The target is the cobalamin biosynthesis protein CobW.

Target sequence: MTTWNLSETRNHLLICNGSSCLKRHGEEVTLAIREEITKRRADKLIHTTRTRCNGRCADACIVIVYPEGLWYQGVTPELGRTLVRKLLSGEQLEDNLLYSFDRHFQATGISSAGTEKC

Starting minibinder sequence: GMSEVDYIFILVTQLAARSGKRELYQRFIQLYEEINENPELSEEEREEKEEEFLKIARELAKLE

Structure prediction before any mutation:
């Protein structure tokens, strides 16, 4: 029996809880996002998974949104709550978007991202 | 730092999130969450779950 019903899930969020992110209050970001999801009764629509460090410590805290492949940097508790509300309203949060991943590569004339070295 | 399990998880979810292999993706996520969040796993149980995790990772990513 699974605790996650994929047939109803619209978005899956990976929330960085690596050591650098935790030093910058990454746990508060995780809790804020989860609290907002529950407050809006969206637990079945948005699933979250805590991950460890993704190697982008300077950009902490990182939140990744699937299936869209959107990577957000510098996420605070307030920005995380806003992200949840935007997802539920069908809008895309534009603030702090680091880059998007498209299965088909091309995204890049900028193969390395516009901010290759953060 | 980043462990091999964490690296594989991030890479494979990025590749597989749009793959259409939804049930396998769900099982992959559940295994990671168990490995990462269950402090009561014995070393043997952890090794078994990591083996299954890696097996599914190869299927999702077709590590070529």
């Amino acid at each position: 029996m699974t605790t996650w019903n994929l047939s109803e899930t619209r978005n899956h969020l990976l929330i960085c809880n690596g050591s650098s992110c935790l030093k910058r209050h990454g746990e508060e970001v995780t809790l804020a996002i989860r609290e907002e999801i529950t407050k809006r009764r969206a637990d079945k629509l948005i699933h979250t998974t805590r991950t460890r460090c993704n190697g982008r410590c300077a950009d902490a805290c990182i939140v990744i949104v699937y299936p869209e492949g959107l990577w957000y940097q510098g996420v605070t508790p307030e920005l995380g709550r806003t992200l949840v509300r935007k997802l539920l309203s069908g809008e895309q949060l534009e603030d702090n978007l680091l880059y998007s991943f498209d299965r088909h590569f091309q995204a890049t004339g900028i193969s390395s991202a516009g901010t290759e070295k953060c | 730092g980043m462990s091999e399990v964490d690296y594989i998880f991030i890479l494979v979810t990025q590749l597989a999130a749009r793959s259409g292999k939804r049930e396998l993706y769900q099982r992959f996520i559940q295994l990671y969450e168990e490995i990462n969040e269950n402090p009561e796993l014995s070393e043997e149980e952890r090794e078994e779950k990591e083996e299954e995790f890696l097996k599914i990772a190869r299927e999702l990513a077709k590590l070529e």

All structures and outcomes here are a model's predictions, and none has been measured in an assay.

## Design 1: positions 22 and 23

Arg22→Val/Glu23→Val ranks about level with the starting binder, which remains the current lead. Both positions lie in the binder's second helix. Valine at 22 rests against target Leu6, as arginine does, and neither residue at 23 makes a lasting target contact, so this pair of charges appears dispensable.

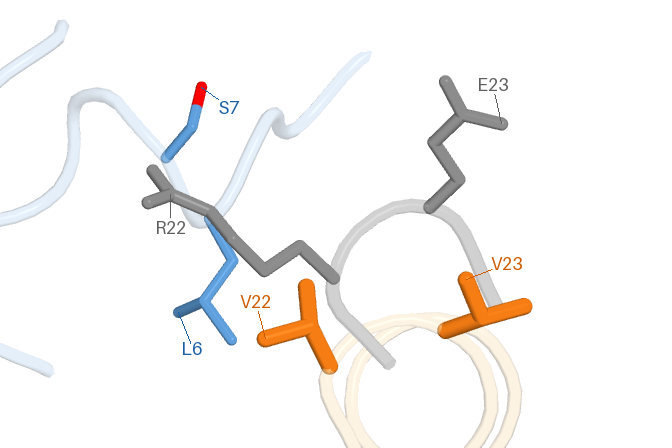
Arg22→Val/Glu23→Val near target Leu6 and Ser7, with old side chains gray, new ones orange and target residues blue. Each close-up shows one of several predicted models, with close polar atoms joined by dashes; a bond that most other predictions lack is treated as absent in the text.

## Design 2: positions 22 and 33

Arg22→Glu/Glu33→Ile is inferior by the score and is dropped. In the current lead, Arg22 touches target Leu6, while Glu33, further along the second helix, hydrogen-bonds to target His47 and Thr49. Isoleucine's side chain cannot make those bonds, a plausible cost. However, the model cannot place this design reliably, and the charge reversal at 22 may also matter.

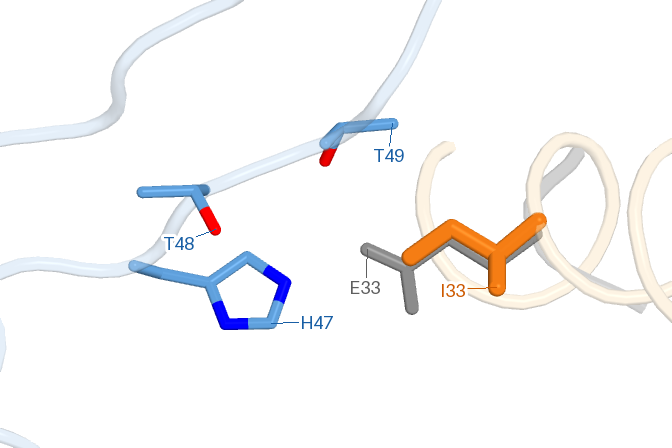
Glu33→Ile overlaid on the current lead's pose, beside target His47, Thr48 and Thr49.

## Design 3: positions 14 and 18

Gln14→Leu/Arg18→Met, in the first helix, ranks lower than the current lead. Gln14 lies against target Tyr66 and Phe101 and hydrogen-bonds to target Trp71, while Arg18 bonds to the target backbone at Pro67 and Glu68. No dependable arrangement emerges for the new design. Both replacements remove side-chain hydrogen-bond donors, which may explain the decline.

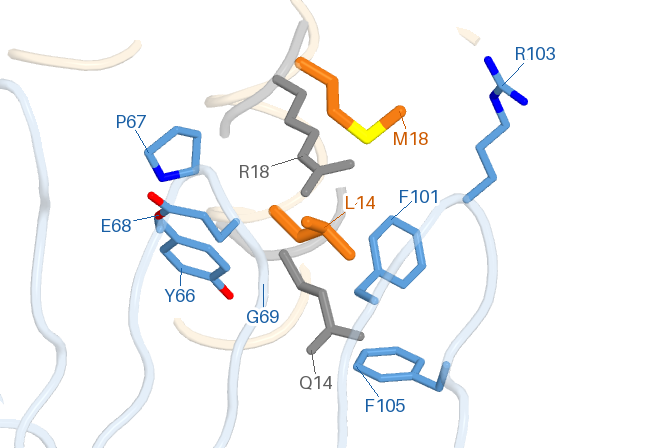
Gln14→Leu/Arg18→Met with target Tyr66, Pro67, Glu68 and Phe101.

## Design 4: position 14

Gln14→Val alone is computed to be unfavorable, so the current lead stands. The binder's placement becomes uncertain, leaving no new contacts to inspect. Valine is short, nonpolar and branched near the backbone, and it probably lacks both the reach toward target Phe101 and the hydrogen bonding that glutamine provides.

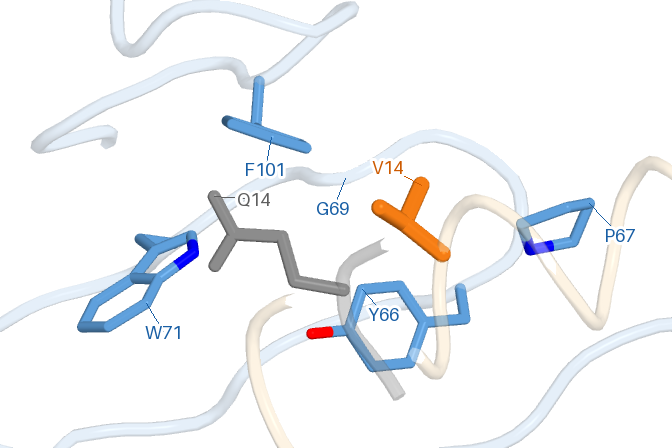
Gln14→Val among target Tyr66, Trp71 and Phe101.

## Design 5: position 17

Ala17→Met is expected to enhance affinity greatly, and this design becomes the current lead. Alanine, in the first helix, touches only target Tyr66 and Pro67. Methionine keeps both and extends to target Asn11 and His12, suggesting that its long, flexible, nonpolar side chain fills space that alanine leaves empty.

Other contacts adjust. Binder Ile10 now meets target Leu14, binder Thr13 meets target His12, and binder Gln14 hydrogen-bonds to the backbone of target Pro67. Binder Arg18 gives up its packing against target Pro67 and its bond to target Glu68, and binder Arg22 leaves target Leu6.

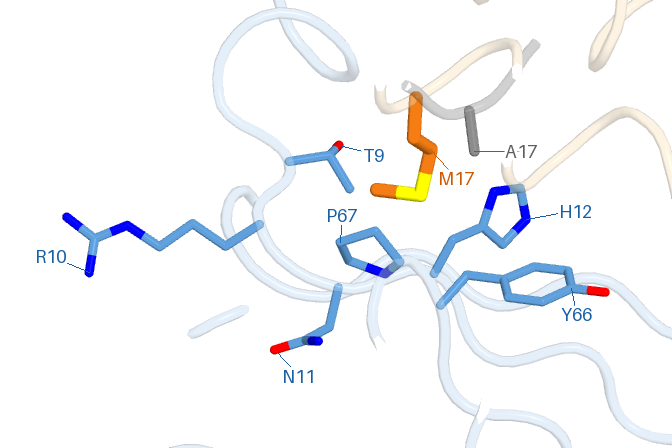
Ala17→Met with target Asn11, His12, Tyr66 and Pro67.

## Design 6: positions 7 and 17

With Tyr7→Glu/Met17→Asp, the binder is far less likely to bind, by the model, and the pair is discarded. Tyr7, in the first helix, only grazes target Gly114, whereas Met17 is well seated on the target. A short, charged aspartate in that seat is the likelier problem, although the design has no reliable pose and does not separate the changes.

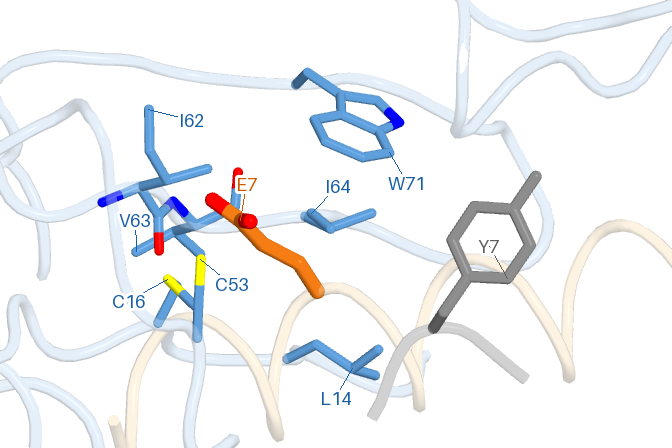
Tyr7→Glu superimposed on the current lead's pose, with target Leu14, Cys53, Ile64 and Trp71.

## Design 7: positions 17 and 33

Met17→Arg/Glu33→Gln ranks far below the current lead, and the model settles on no clear complex. Arginine has length but brings a charge to the site methionine fills between target His12 and Tyr66. Glutamine removes the charge from the group that bonds to target His47 and Thr49. Either change could be responsible.

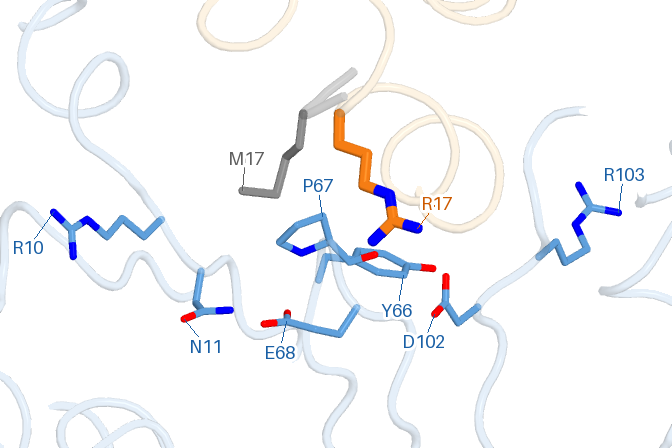
Met17→Arg laid over the current lead's pose, near target Asn11, Tyr66 and Pro67.

## Design 8: positions 6 and 29

Asp6→Met/Ile29→Val is essentially neutral by the score, and the current lead is unchanged. In the first helix, methionine keeps aspartate's contact with target Arg52 and adds target Cys53. In the second, valine touches target Leu6 and His12 just as isoleucine does. The added contact brings no evident net benefit.

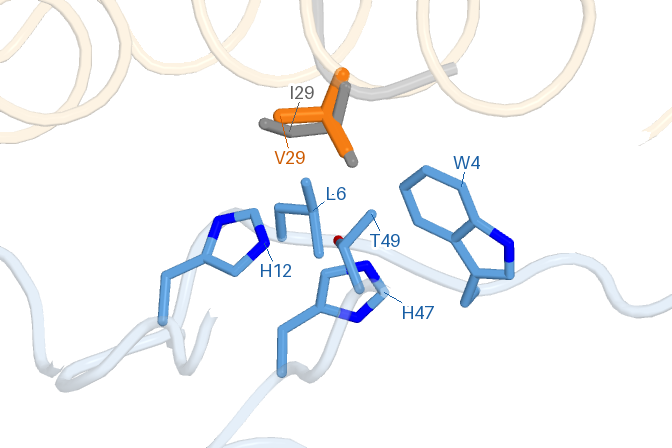
Ile29→Val beside target Trp4, Leu6 and His12.

## Design 9: position 29

Ile29→Trp is expected to reduce affinity sharply and is not kept. Isoleucine fits against target Leu6 and His12, but with tryptophan the binder can no longer be positioned with confidence. Since the smaller valine preserves those contacts in design 8, the likely explanation is that a bulky indole ring has too little room here.

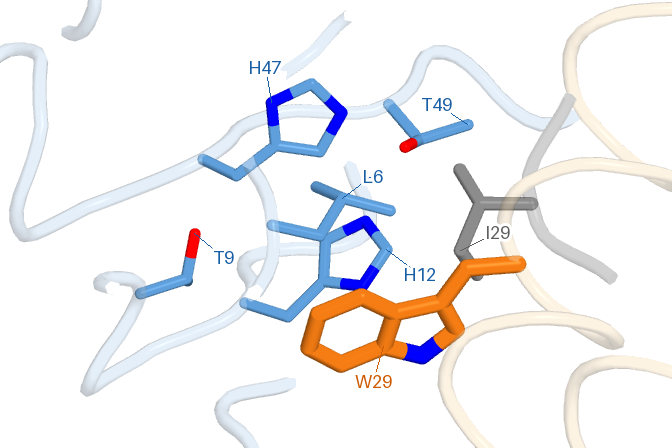
Ile29→Trp with target Leu6, His12, His47 and Thr49.

## Design 10: positions 10 and 33

By the score, Ile10→Ala/Glu33→Asp is far inferior to the current lead. Ile10, in the first helix, covers the hydrophobic target residues Leu14 and Trp71, and alanine would remove much of that cover. Aspartate keeps the charge at 33 but may fall short of target His47 and Thr49. The predicted placement is unreliable, and the loss cannot be assigned to either shortening alone.

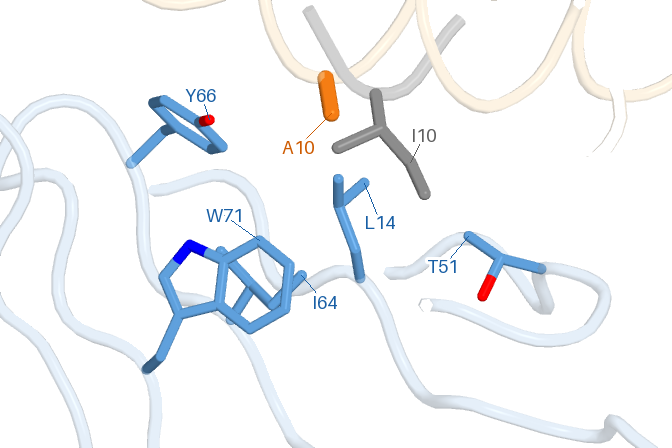
Ile10→Ala facing target Leu14, Thr51, Tyr66 and Trp71.

## Design 11: position 13

Thr13→Met is computed to be strongly unfavorable and is set aside. This first-helix position touches target His12 and Tyr66 with either residue, but contacts disappear elsewhere: binder Phe9 with target Thr51, binder Tyr25's packing with target His12, and binder Ile29 with target Leu6. The larger side chain may act as a wedge that disturbs the seating of both helices.

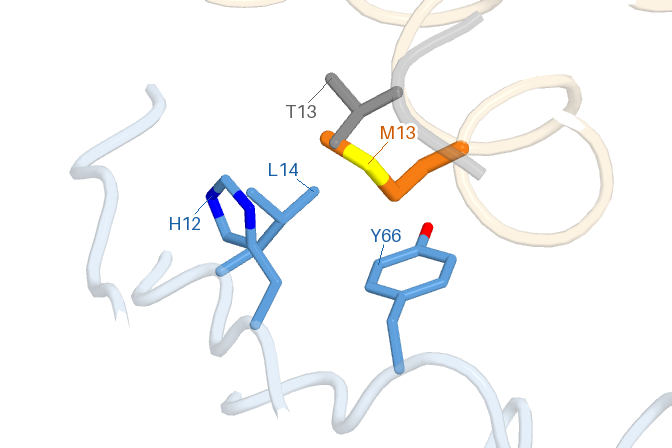
Thr13→Met next to target His12, Leu14 and Tyr66.

## Design 12: positions 18 and 22

Arg18→Ile/Arg22→Thr leaves the ranking about where it is and is not adopted. In the current lead, Arg18 only brushes target Pro67 and Arg103, and isoleucine still brushes that proline. Threonine at 22 retains arginine's contact with target Ser7. Neither arginine seems essential in this background.

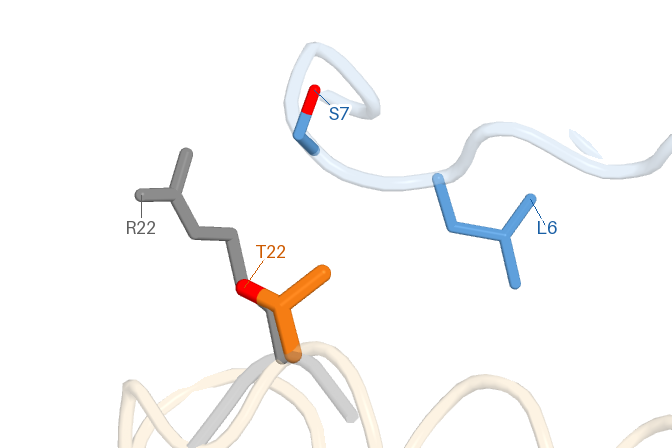
Arg22→Thr beside target Leu6 and Ser7.

## Design 13: positions 22 and 32

The model rates Arg22→Pro/Tyr32→Leu far less likely to bind than the current lead and finds no convincing pose for it. Arg22 touches target Ser7, and Tyr32, in the second helix, lies across target strand residues Thr49 and Thr51. Leucine may cover that strand less well than a broad ring, while proline may distort the helix even at a position that accepts valine and threonine.

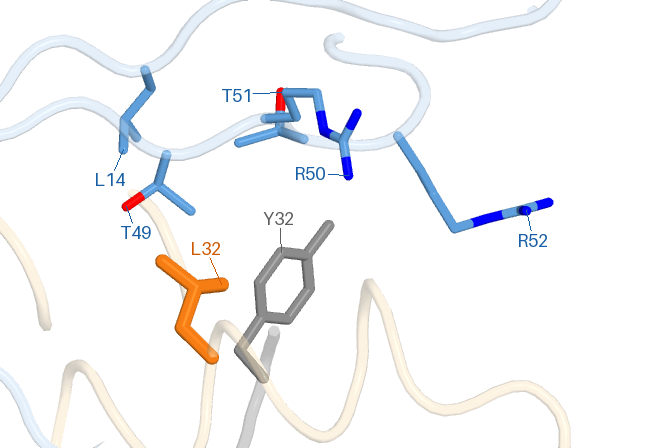
Tyr32→Leu with target Thr49, Arg50, Thr51 and Arg52.

## Design 14: positions 2 and 14

Met2→Tyr/Gln14→Phe ranks lower and is not carried forward. Met2, in the binder's opening loop, touches target Cys53, whereas tyrosine finds no stable partner. Phenylalanine at 14 sits against target Tyr66 and Phe101 but lacks glutamine's hydrogen bonds to the target backbone at Pro67 and Phe101. Binder Thr13 also loses target His12. Aromatic packing may be a poor substitute for those bonds, though the loop change could share the cost.

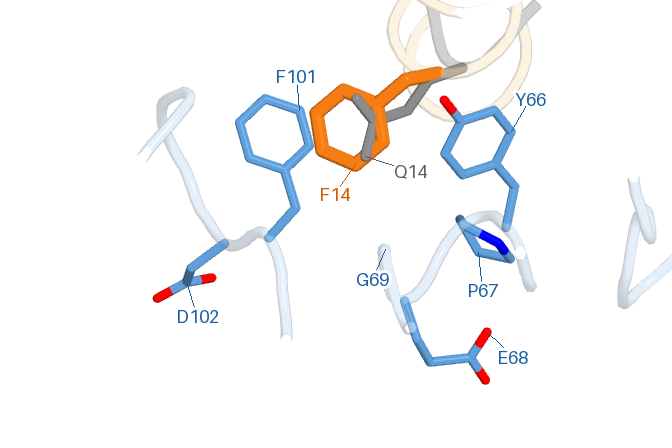
Gln14→Phe among target Tyr66, Pro67 and Phe101.

## Design 15: positions 14 and 17

Gln14→Arg/Met17→Val is expected to reduce affinity greatly relative to the current lead. Arginine contacts target Tyr66 and Phe101 and bonds to the target backbone at Asp102 instead of Pro67 and Phe101. Valine retains only target Pro67, losing Asn11, His12 and Tyr66.

Binder Gln26 and Ile29 also leave target Leu6. New contacts from binder Arg18, Arg22 and Ile29 to target Pro67, Leu6 and Trp4, respectively, do not appear to compensate. Lost reach at 17 would fit design 5, but both changes may contribute.

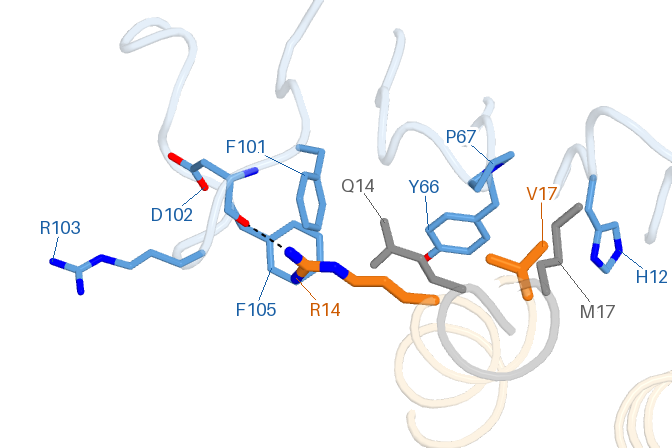
Gln14→Arg/Met17→Val with target His12, Tyr66, Pro67, Phe101 and Asp102.

## Design 16: positions 6 and 7

Asp6→Arg/Tyr7→Glu is much inferior by the score, and the current lead stays. Asp6 lies against target Arg52, so arginine here would bring two positive charges together, while Tyr7 has only a glancing contact with target Gly114 to lose. Repulsion would fit the tolerance of uncharged methionine at 6, but there is no trustworthy structure to confirm it.

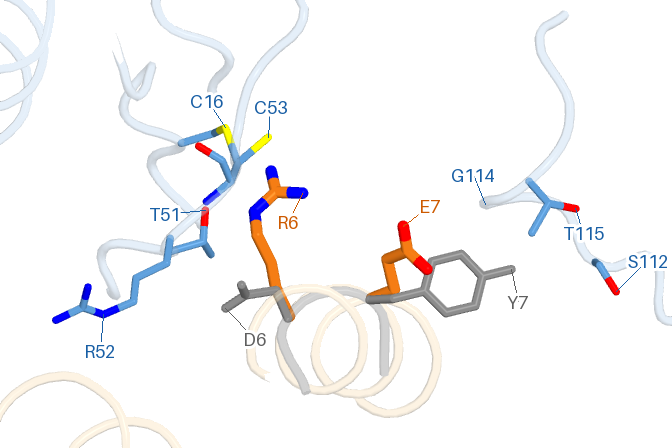
Asp6→Arg/Tyr7→Glu overlaid on the current lead's pose, near target Arg52, Cys53 and Gly114.

## Design 17: positions 7 and 29

Tyr7→Glu/Ile29→Val ranks higher and becomes the current lead, with Met17 retained. Glutamate has no persistent target contact in place of tyrosine's faint one, valine keeps target Leu6 and His12, and binder Arg22 stops touching target Ser7. These contacts do not explain the gain, and neither change is tested alone. Glu7's presence here does suggest that Asp17 and Arg6 are the main liabilities in designs 6 and 16.

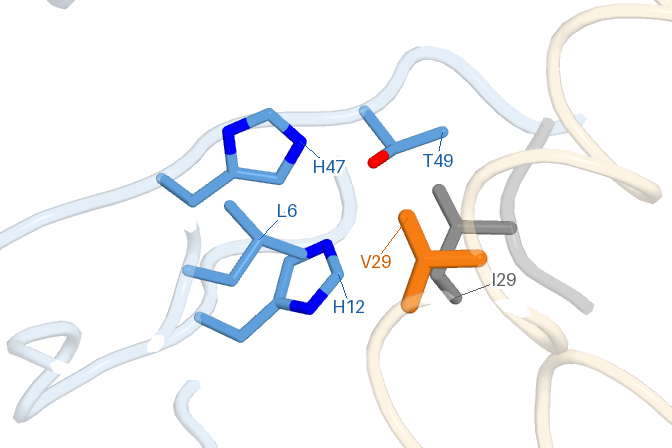
Ile29→Val with target Leu6, His12, His47 and Thr49.

## Design 18: positions 14 and 33

Gln14→Gly/Glu33→Ser is computed to be unfavorable and is dropped. Glycine merely skims target Tyr66, giving up glutamine's packing and hydrogen bonds at target Pro67 and Phe101. Serine touches target Trp4 instead of bonding to target His47 and Thr49. Binder Arg18 also loses a salt bridge to target Asp102. Binder Val29, Gln30 and Glu34 pick up target Trp4, Thr2 and Met1, respectively, but these contacts near the chain's end apparently do not cover the losses.

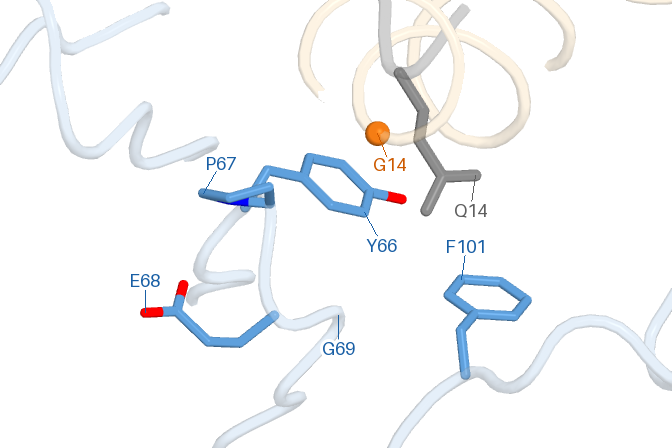
Gln14→Gly near target Tyr66, Pro67 and Phe101.

## The final design and what the predictions favor

The best overall is design 17, which carries Tyr7→Glu/Ala17→Met/Ile29→Val. It ranks far higher than the start and has a confidently predicted interface.

Final sequence: GMSEVDEIFILVTQLAMRSGKRELYQRFVQLYEEINENPELSEEEREEKEEEFLKIARELAKLE

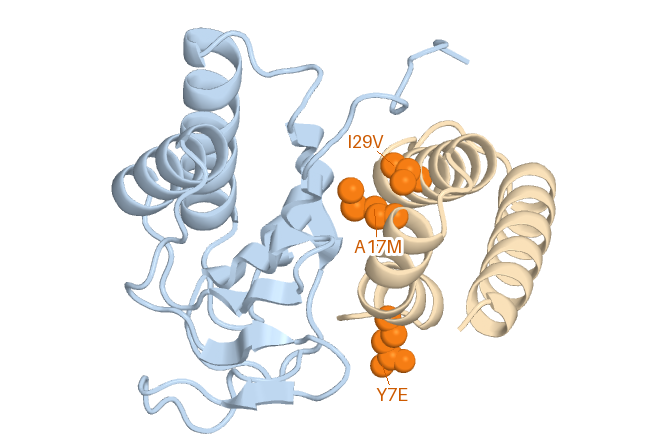
The whole final complex, with the target pale blue, the binder pale orange and side chains that differ from the start as orange spheres.

On the binder's first helix, the predictions favor a long, flexible, nonpolar side chain at 17, where methionine spans target Asn11, His12, Tyr66 and Pro67. Position 14 is best served by glutamine, which combines packing with hydrogen bonds to the target backbone; every design replacing it ranks lower. Position 13 favors compact threonine over methionine. Binder Phe9 and Ile10 supply hydrophobic cover around target Leu14, although the former is never varied and the latter only in a pair.

On the second helix, the predictions favor a modest aliphatic residue at 29 against target Leu6 and His12. They also support an aromatic ring at 32 over target Thr49 and Thr51, and glutamate at 33 to reach target His47 and Thr49, though that evidence comes from paired changes. Binder Tyr25, Gln26 and Asn36 add modelled hydrogen bonds whose importance is untested. Positions 7, 18, 22 and 23 offer the most latitude.

The clearest things to avoid, by the model, are extra bulk at 13 or 29, valine at 14 and a side chain as small as alanine at 17. The paired changes also argue against a charge at 17, a positive residue at 6 facing target Arg52, and possibly proline in the second helix.